# Editing a minibinder against a DUF1127 domain-containing protein

Our target is a DUF1127 domain-containing protein from Paracoccaceae: MRERLQSVFARWRSLKEIEALSERDLSDIGLSRAEVIDFVQMPVDSPRRLAAMAEIFGLTEAELRAEHEAYLDLLRNCGHCGARRACSETLAHADQARPADCGFCPNAAEYAARAALKAQAAR

We start from this 63-residue minibinder: GIEDLLSEYDLTEEEKEELMKFFNMVYNFMIEHAIAKGNKPSKSATYDFLYRVVKRMILELLQ

Predicted starting complex, target first:
């Protein structure tokens, strides 16, 4: 699976199906062409990685998804992350991880800020 | 539909599972985002588009 399927996902940057969409097609779908590109090219494991990383900071997936546009920004950052190896190593021991260990993550500052606001609200 | 598409080709069970995960994830995000923008997305149009995307991915996989 991994090499063959991962090669397809890694090499699949073809926008042919997206470029073939007419303006009527995009209207029916309810998205811009740019939004369709973002979703189609999103790595399959990004939502799982994002949720697991946020949990280290004390945030739930439900809390992240409550603000739709903000959630998509987090997904975009995670999908373009250059530190996936460090992320995987941290998540393999997530129960031992602390926010301070997650400096590699492009979303870490946002998770920390939201966790701080959540902690203030819980006082 | 998408299950029939995945069955038409010589794919391993793992390959079918990963492609189905891709399909469902992107389908749900596209529908959810379109609704959040205040639009009324056509489920069939979204489904048909992603069907074509997955079919192209399969053909590249078997190349």
């Amino acid at each position: 699976m991994r090499e063959r399927l991962q090669s397809v996902f890694a090499r699949w940057r073809s926008l042919k199906e997206i470029e073939a969409l007419s303006e009527r097609d995009l209207s029916d779908i309810g998205l811009s062409r740019a939004e369709v590109i973002d979703f189609v090219q999103m790595p399959v494991d990004s939502p799982r990685r994002l949720a697991a990383m946020a949990e280290i900071f004390g945030l739930t997936e439900a809390e992240l998804r409550a603000e739709h546009e903000a959630y998509l920004d987090l997904l975009r950052n995670c999908g373009h992350c250059g530190a996936r190896r460090a992320c995987s190593e941290t998540l393999a021991h997530a129960d031992q991880a602390r926010p301070a260990d997650c400096g590699f993550c492009p979303n870490a500052a946002e998770y920390a800020a939201r966790a701080a606001l959540k902690a203030q609200a819980a006082r | 539909g998408i299950e029939d598409l995945l069955s038409e080709y010589d794919l391993t069970e793992e390959e079918k599972e990963e492609l189905m995960k891709f399909f469902n994830m992107v389908y749900n995000f596209m529908i959810e985002h379109a609704i959040a923008k205040g639009n009324k997305p056509s489920k069939s149009a979204t489904y048909d588009f992603l069907y074509r995307v997955v079919k192209r991915m399969i053909l590249e996989l078997l190349q």

The site is largely helical. Its nonpolar residues include the target's Leu5, Phe9, Leu31, Phe39 and Val40, and its charged ones include Arg4, Glu17 and Glu35. The binder meets it with helices 2 and 3 and the loop between them.

Every structure and every effect on binding here comes from computation, not experiment. All edits are to the binder, and each trial is compared with the working design, the highest ranked up to that point.

## Trial 1: Glu15Asp/Arg52Val

We begin with salt bridges. Glu15, in helix 2, pairs with the target's Arg4, and Arg52, in helix 3, with its Glu17. Shortening the first and making the second nonpolar leaves the ranking about the same, so the starting design stays.

Asp15 now rests against the target's Met1, and Val52 scarcely reaches Glu17. Both bridges are gone, perhaps cheaply because water competes well for exposed charges.

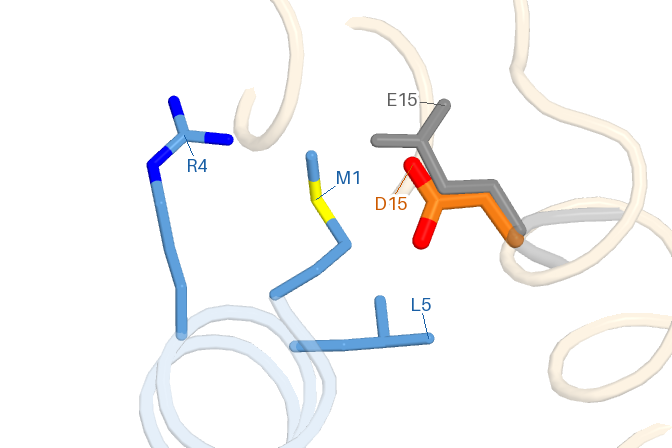
Glu15Asp with the target's Met1, Arg4 and Leu5; in these close-ups the old side chain is gray, the new one orange and the target's residues blue. Throughout, dashed lines are the polar contacts of just the one model drawn; the text counts only contacts that most of the models share.

## Trial 2: Ala36Ser/Leu61Ile

Ala36, in helix 2, touches the target's His68, while Leu61, late in helix 3, lies against its Arg4 and Leu5. The calculation has no real preference, and neither edit is kept.

Ser36 still meets His68, and Ile61 adds the target's Val8 to its neighbors. Both substitutions roughly preserve size, which probably explains the tolerance.

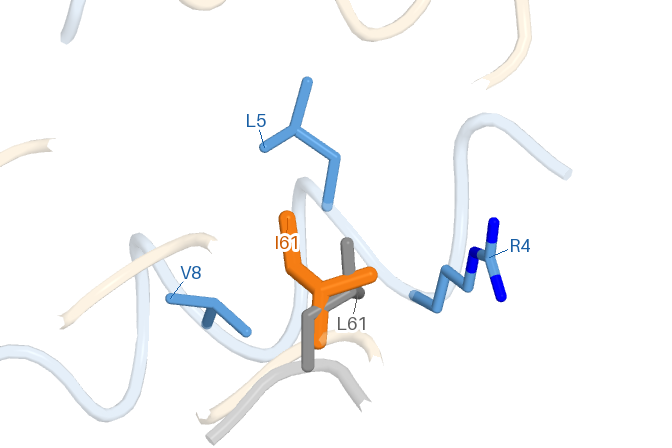
Leu61Ile beside the target's Arg4, Leu5 and Val8.

## Trial 3: Lys37Tyr

Lys37, at the end of helix 2, lies along the target's Glu35 and forms a salt bridge with it. With tyrosine here, predicted affinity decreases, so lysine stays.

Tyr37 still touches Glu35, but offers a neutral hydrogen bond in place of the charge pair. The binder's Phe29 also loses the target's Tyr71. Since this edit comes alone, we can reasonably infer that lysine's flexible, positive side chain suits the spot better.

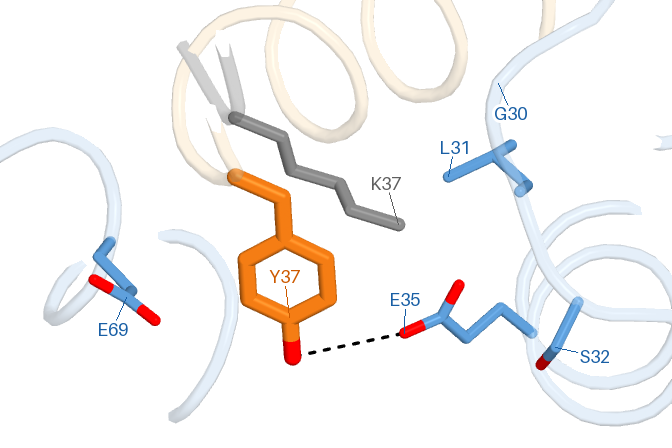
Lys37Tyr with the target's Gly30, Leu31, Ser32, Glu35 and Glu69.

## Trial 4: Lys21Glu

Lys21, in helix 2, only grazes the target's Val44. Reversing its charge makes no appreciable difference to the ranking, and we leave the edit behind.

Glu21 does settle against Val44 and forms a salt bridge with the target's Arg48. At the rim of the site, shedding water may cost about as much as the new pairing returns.

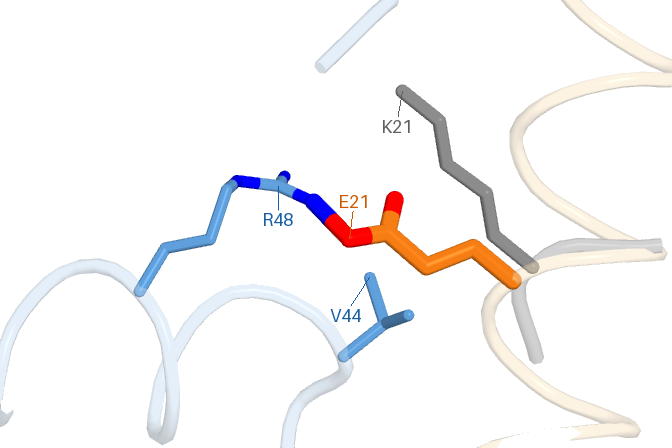
Lys21Glu near the target's Val44 and Arg48.

## Trial 5: Lys40Thr/Arg56Glu

Lys40, in the loop, brushes the target's Asp28. Arg56, in helix 3, bridges to the target's Glu17 but also lies against its positive Lys16. Predicted affinity holds steady, and the working design is unchanged.

Thr40 remains marginal, while Glu56 gives up the bridge and sits near the like charge of Glu17. Possibly this mixed patch offers either charge both attraction and repulsion.

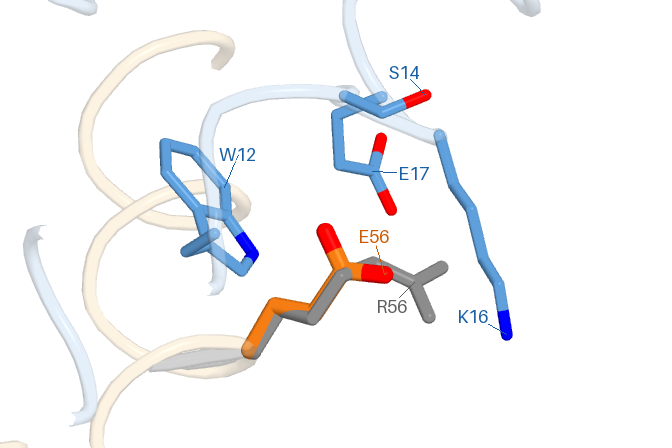
Arg56Glu with the target's Trp12, Ser14, Lys16 and Glu17.

## Trial 6: Thr46Val

Thr46, early in helix 3, makes only glancing contact with the target's Ile29. The valine variant ranks about level and is not adopted.

Trading a hydroxyl for a methyl does let Val46 nestle against Ile29, but the added nonpolar contact is presumably too small to matter.

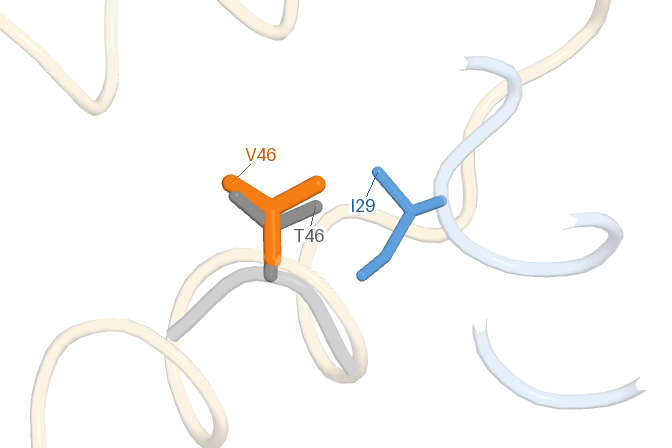
Thr46Val next to the target's Ile29.

## Trial 7: Glu14Arg/Leu61Met

Glu14, early in helix 2, skims the target's Met1, and Leu61 leans on its Arg4 and Leu5. The calculation neither favors nor disfavors this pair, so we carry neither forward.

Neither Arg14 nor Met61 holds a consistent contact with the target. That suggests leucine's packing at this end contributes little.

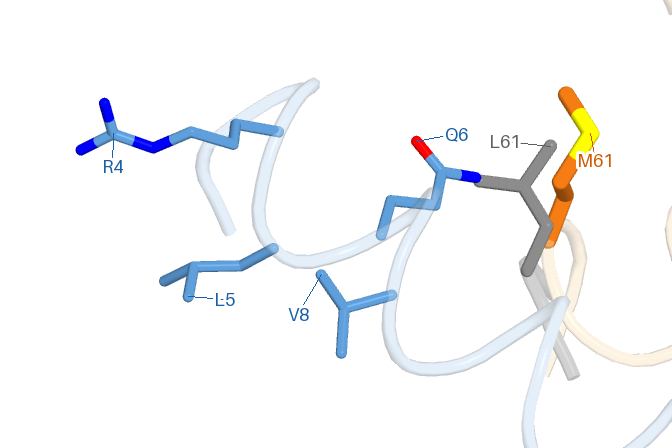
Leu61Met with the target's Arg4, Leu5, Gln6 and Val8.

## Trial 8: Phe49Leu

Phe49, in helix 3, sits among the target's Glu17, Ile18, Leu21, Ile29, Val36 and Val40. Leucine ranks about the same, and phenylalanine remains.

The smaller side chain reaches only Glu17, Leu21 and Ile29. Elsewhere, the binder's Ala45 leaves the target's Asp28, and its Glu15 gains the target's Leu5. The contacts do not explain why the loss costs so little, though the position does remain hydrophobic.

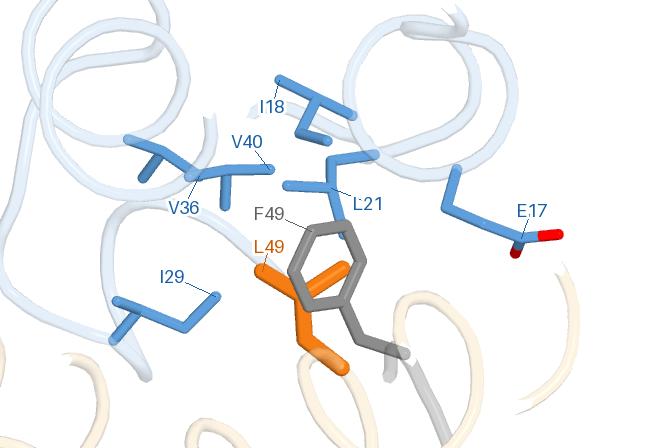
Phe49Leu among the target's Glu17, Ile18, Leu21, Ile29, Val36 and Val40.

## Trial 9: Phe22Tyr/Phe29Leu

Now consider the rings along helix 2. Phe22 touches the target's Phe9, Val40 and Val44, and Phe29 its Phe39, Met42, Pro47, Tyr71 and Leu75. Together these edits are predicted to stabilize the complex, and this becomes the working design.

Tyr22 keeps Phe9 and hydrogen-bonds to the backbone of Val40. Leu29 touches just Phe39 and Leu75, and the binder's Glu15 picks up the target's Leu5. The hydroxyl may satisfy a backbone group within a greasy patch, or leucine may fit more comfortably. We cannot divide the credit.

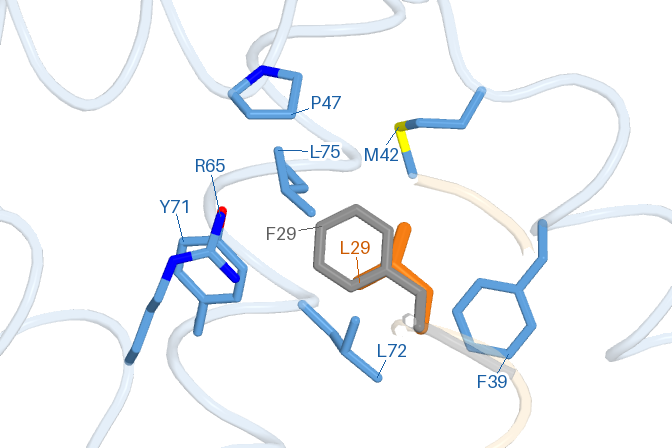
Phe29Leu with nearby target residues, including Phe39, Met42, Pro47, Tyr71 and Leu75.

## Trial 10: Arg52Ile/Leu61Arg

In the working design, Arg52 bridges to the target's Glu17, and Leu61 meets its Arg4, Leu5 and Val8. This combination ranks worse and is dropped.

Ile52 touches Glu17 without the charge pair, and Arg61 shifts to the target's Phe9. The binder's Glu15 also moves to Phe9 and loses its salt bridge, while its Leu19 and Tyr22 lose hydrophobic contacts. Valine was tolerated at 52, so the likelier cause is a positive charge at 61, near the target's Arg4 and its nonpolar neighbors.

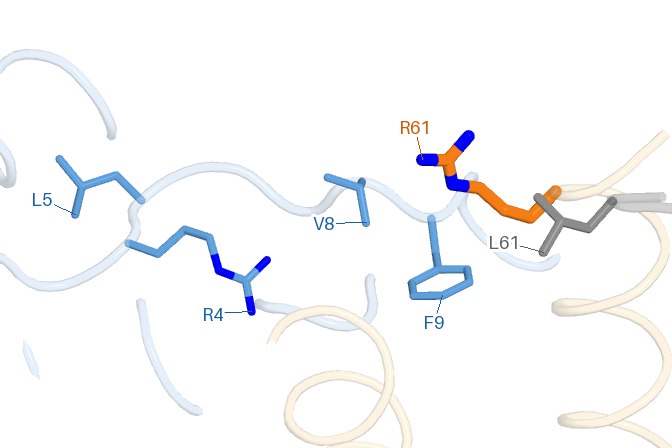
Leu61Arg with the target's Arg4, Leu5, Val8 and Phe9.

## Trial 11: Glu15Gln/Met30Trp

Glu15 pairs with the target's Arg4 and touches its Met1 and Leu5. Met30, in helix 2, tucks against the target's Leu31, Val36 and Phe39. Predicted affinity decreases sharply, and we keep the working design.

Gln15 makes no lasting contact. Trp30 loses Phe39 and reaches the target's Ile29, hydrogen-bonding to its backbone. The binder's Glu18 and Leu19 come away from the target's first helix, although its Glu60 gains a bridge to the target's Arg13. The bulky ring may unseat helix 2, but the lost charge could contribute too.

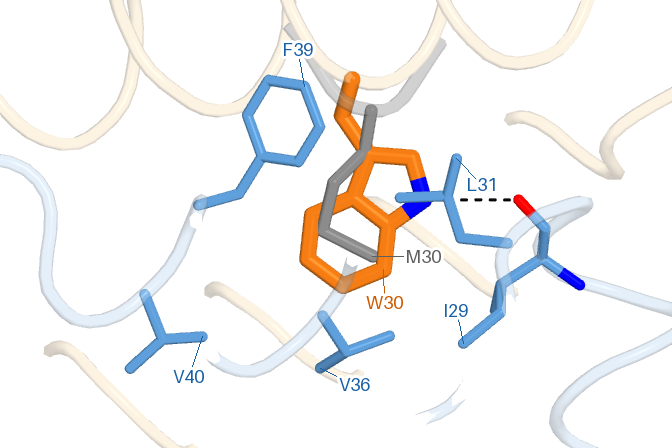
Met30Trp among the target's Ile29, Leu31, Val36, Phe39 and Val40.

## Trial 12: Arg52Ala/Met57Ile

Arg52 pairs with the target's Glu17, while Met57, further along helix 3, lies against its Phe9 and Trp12. The ranking hardly moves, and neither edit is retained.

Ala52 nearly loses touch with Glu17, and Ile57 keeps both aromatic partners, with some contacts slipping elsewhere. Again the bridge at 52 looks dispensable, and isoleucine seems an adequate stand-in for methionine.

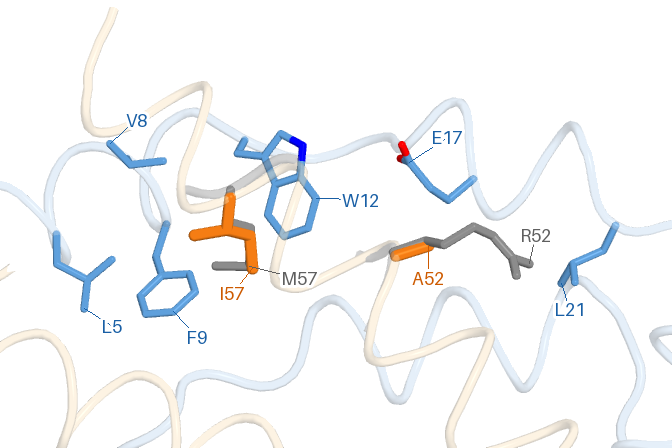
Met57Ile and Arg52Ala with target residues including Phe9, Trp12, Glu17 and Leu21.

## Trial 13: Leu19Val/Met57Val

Leu19, in helix 2, rests on the target's Leu5 and Phe9, and Met57 on its Phe9 and Trp12. Shrinking both is disfavored by the calculation, so both stay as they are.

Val57 still meets the rings, but Val19 no longer engages the target, and the binder's Arg52 packs less with the target's Glu17. Lost reach at 19 is a plausible cause, though thinner packing at 57 may share the blame.

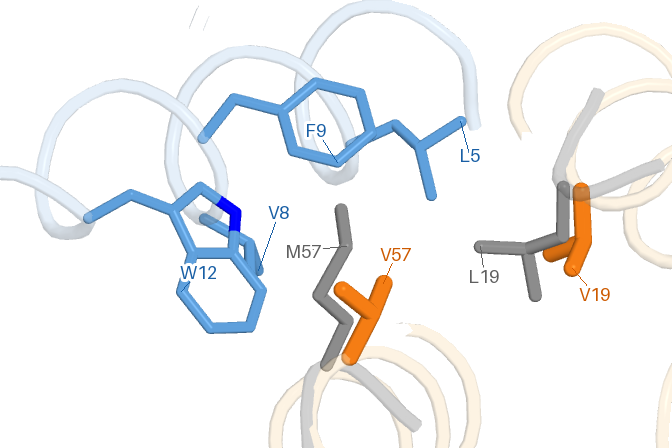
Met57Val and Leu19Val with the target's Leu5, Val8, Phe9 and Trp12.

## Trial 14: Ala36Tyr

Ala36 offers only a methyl group to the target's His68. With tyrosine in its place, the design ranks higher, and we carry the edit forward.

Tyr36 lies against both His68 and the target's Glu69, while the binder's His33 loses some packing with the target's Glu35. This gain belongs to a single edit. The ring probably covers surface that alanine, and the serine tried earlier, cannot reach.

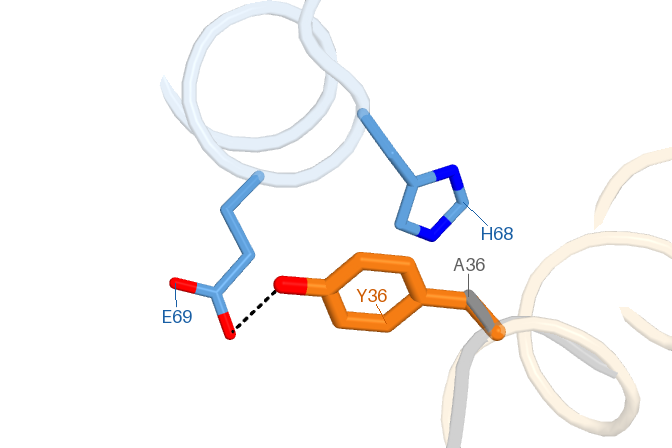
Ala36Tyr beside the target's His68 and Glu69.

## Trial 15: Glu15Ser/Tyr36Gln

Glu15 meets the target's Arg4 and Leu5, and Tyr36 spans its His68 and Glu69. These edits are predicted to destabilize the complex and are set aside.

Ser15 loses its hold, and Gln36 touches only His68. The binder's Glu18, Tyr22 and His33 lose contacts as well. Removing the ring likely undoes its benefit. Charge at 15 may also count, since aspartate was tolerated, but serine and glutamine each came with another edit.

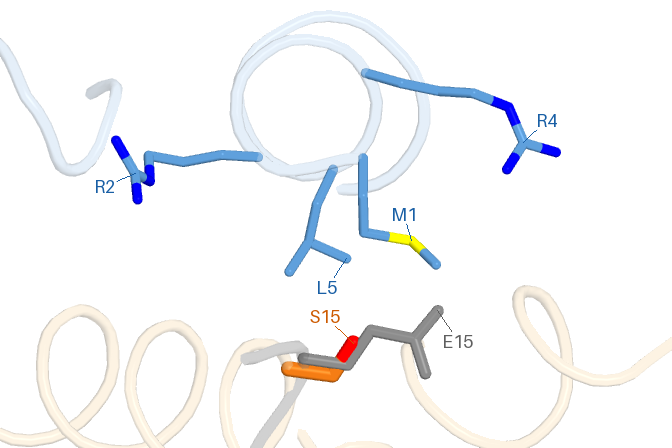
Glu15Ser with the target's Met1, Arg2, Arg4 and Leu5.

## Trial 16: Thr46Val

We return to Thr46, still at the fringe of the target's Ile29, now with tyrosines at 22 and 36 and leucine at 29. Predicted affinity is essentially unchanged, and threonine stays.

Val46 again closes up against Ile29. The repeat supports the view that this small contact adds little.

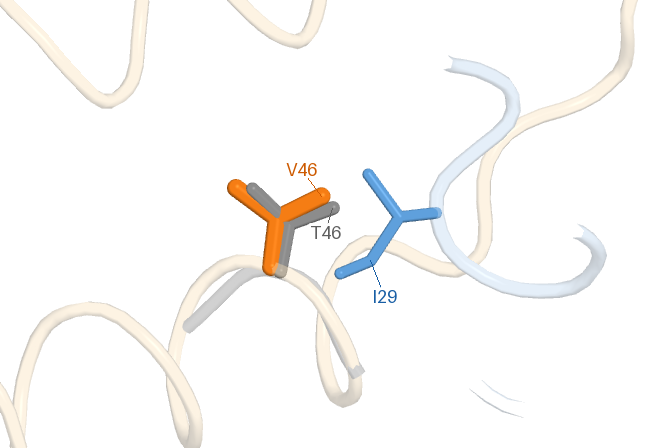
Thr46Val with the target's Ile29.

## Trial 17: Tyr22Arg/Arg56Tyr

Tyr22 touches the target's Phe9 and Val44 and hydrogen-bonds to the backbone of its Val40. Arg56 lies along the target's Trp12, Lys16 and Glu17, pairing with the last. The exchange ranks far lower and is discarded.

Arg22 keeps tyrosine's partners and adds the target's Trp12 and a backbone hydrogen bond to its Met42. Tyr56 makes no persistent contact, while the binder's Met57 gains the target's Val8. Glutamate at 56 lost the bridge without evident cost, so suspicion falls on burying a charge at 22, though neither edit is tested alone.

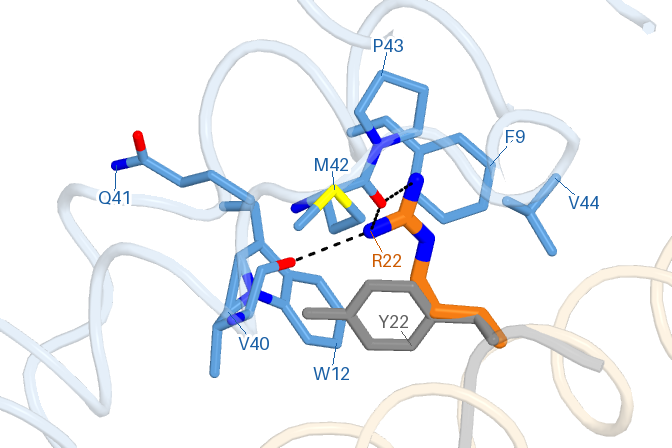
Tyr22Arg with target residues including Phe9, Trp12, Val40, Met42 and Val44.

## The final design and what the target wants

The best design overall carries Phe22Tyr/Phe29Leu/Ala36Tyr. It ranks far better than the start, with a confidently predicted interface: GIEDLLSEYDLTEEEKEELMKYFNMVYNLMIEHAIYKGNKPSKSATYDFLYRVVKRMILELLQ

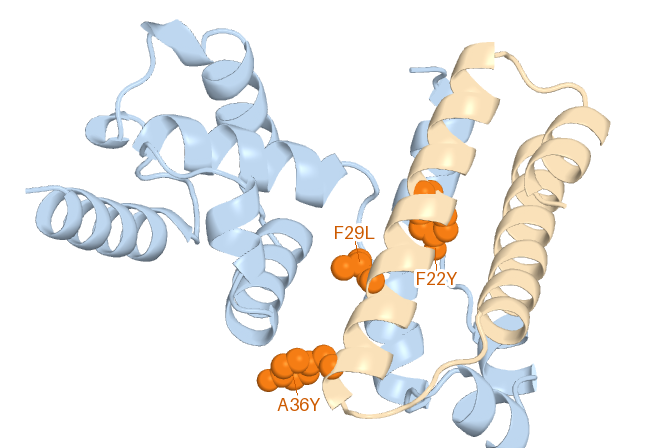
The final complex, with the target in pale blue, the binder in pale orange and the side chains that differ from the start as orange spheres.

The predictions favor a largely hydrophobic face on helix 2. The binder's Leu19 covers the target's Leu5 and Phe9, while its Leu29 and Met30 meet the target's Phe39. Tyr22, favored together with Leu29, combines a ring with a hydrogen bond to the target's backbone. The clearest individual preferences are tyrosine at 36, against the target's His68 and Glu69, and lysine at 37, opposite its Glu35.

On helix 3, hydrophobic residues at 49, 57 and 61 complete the modelled interface, with some freedom of shape. An acidic residue at 15 is the cautious choice, while the bridges from 52 and 56 seem optional.

The calculation disfavors tyrosine at 37. From paired edits, it also warns against arginine at 22 or 61, tryptophan at 30, and shrinking 19 and 57 together. Small additions at 21 and 46 bring no predicted gain, so look beyond whether a contact forms to whether its chemistry suits the surface beneath it.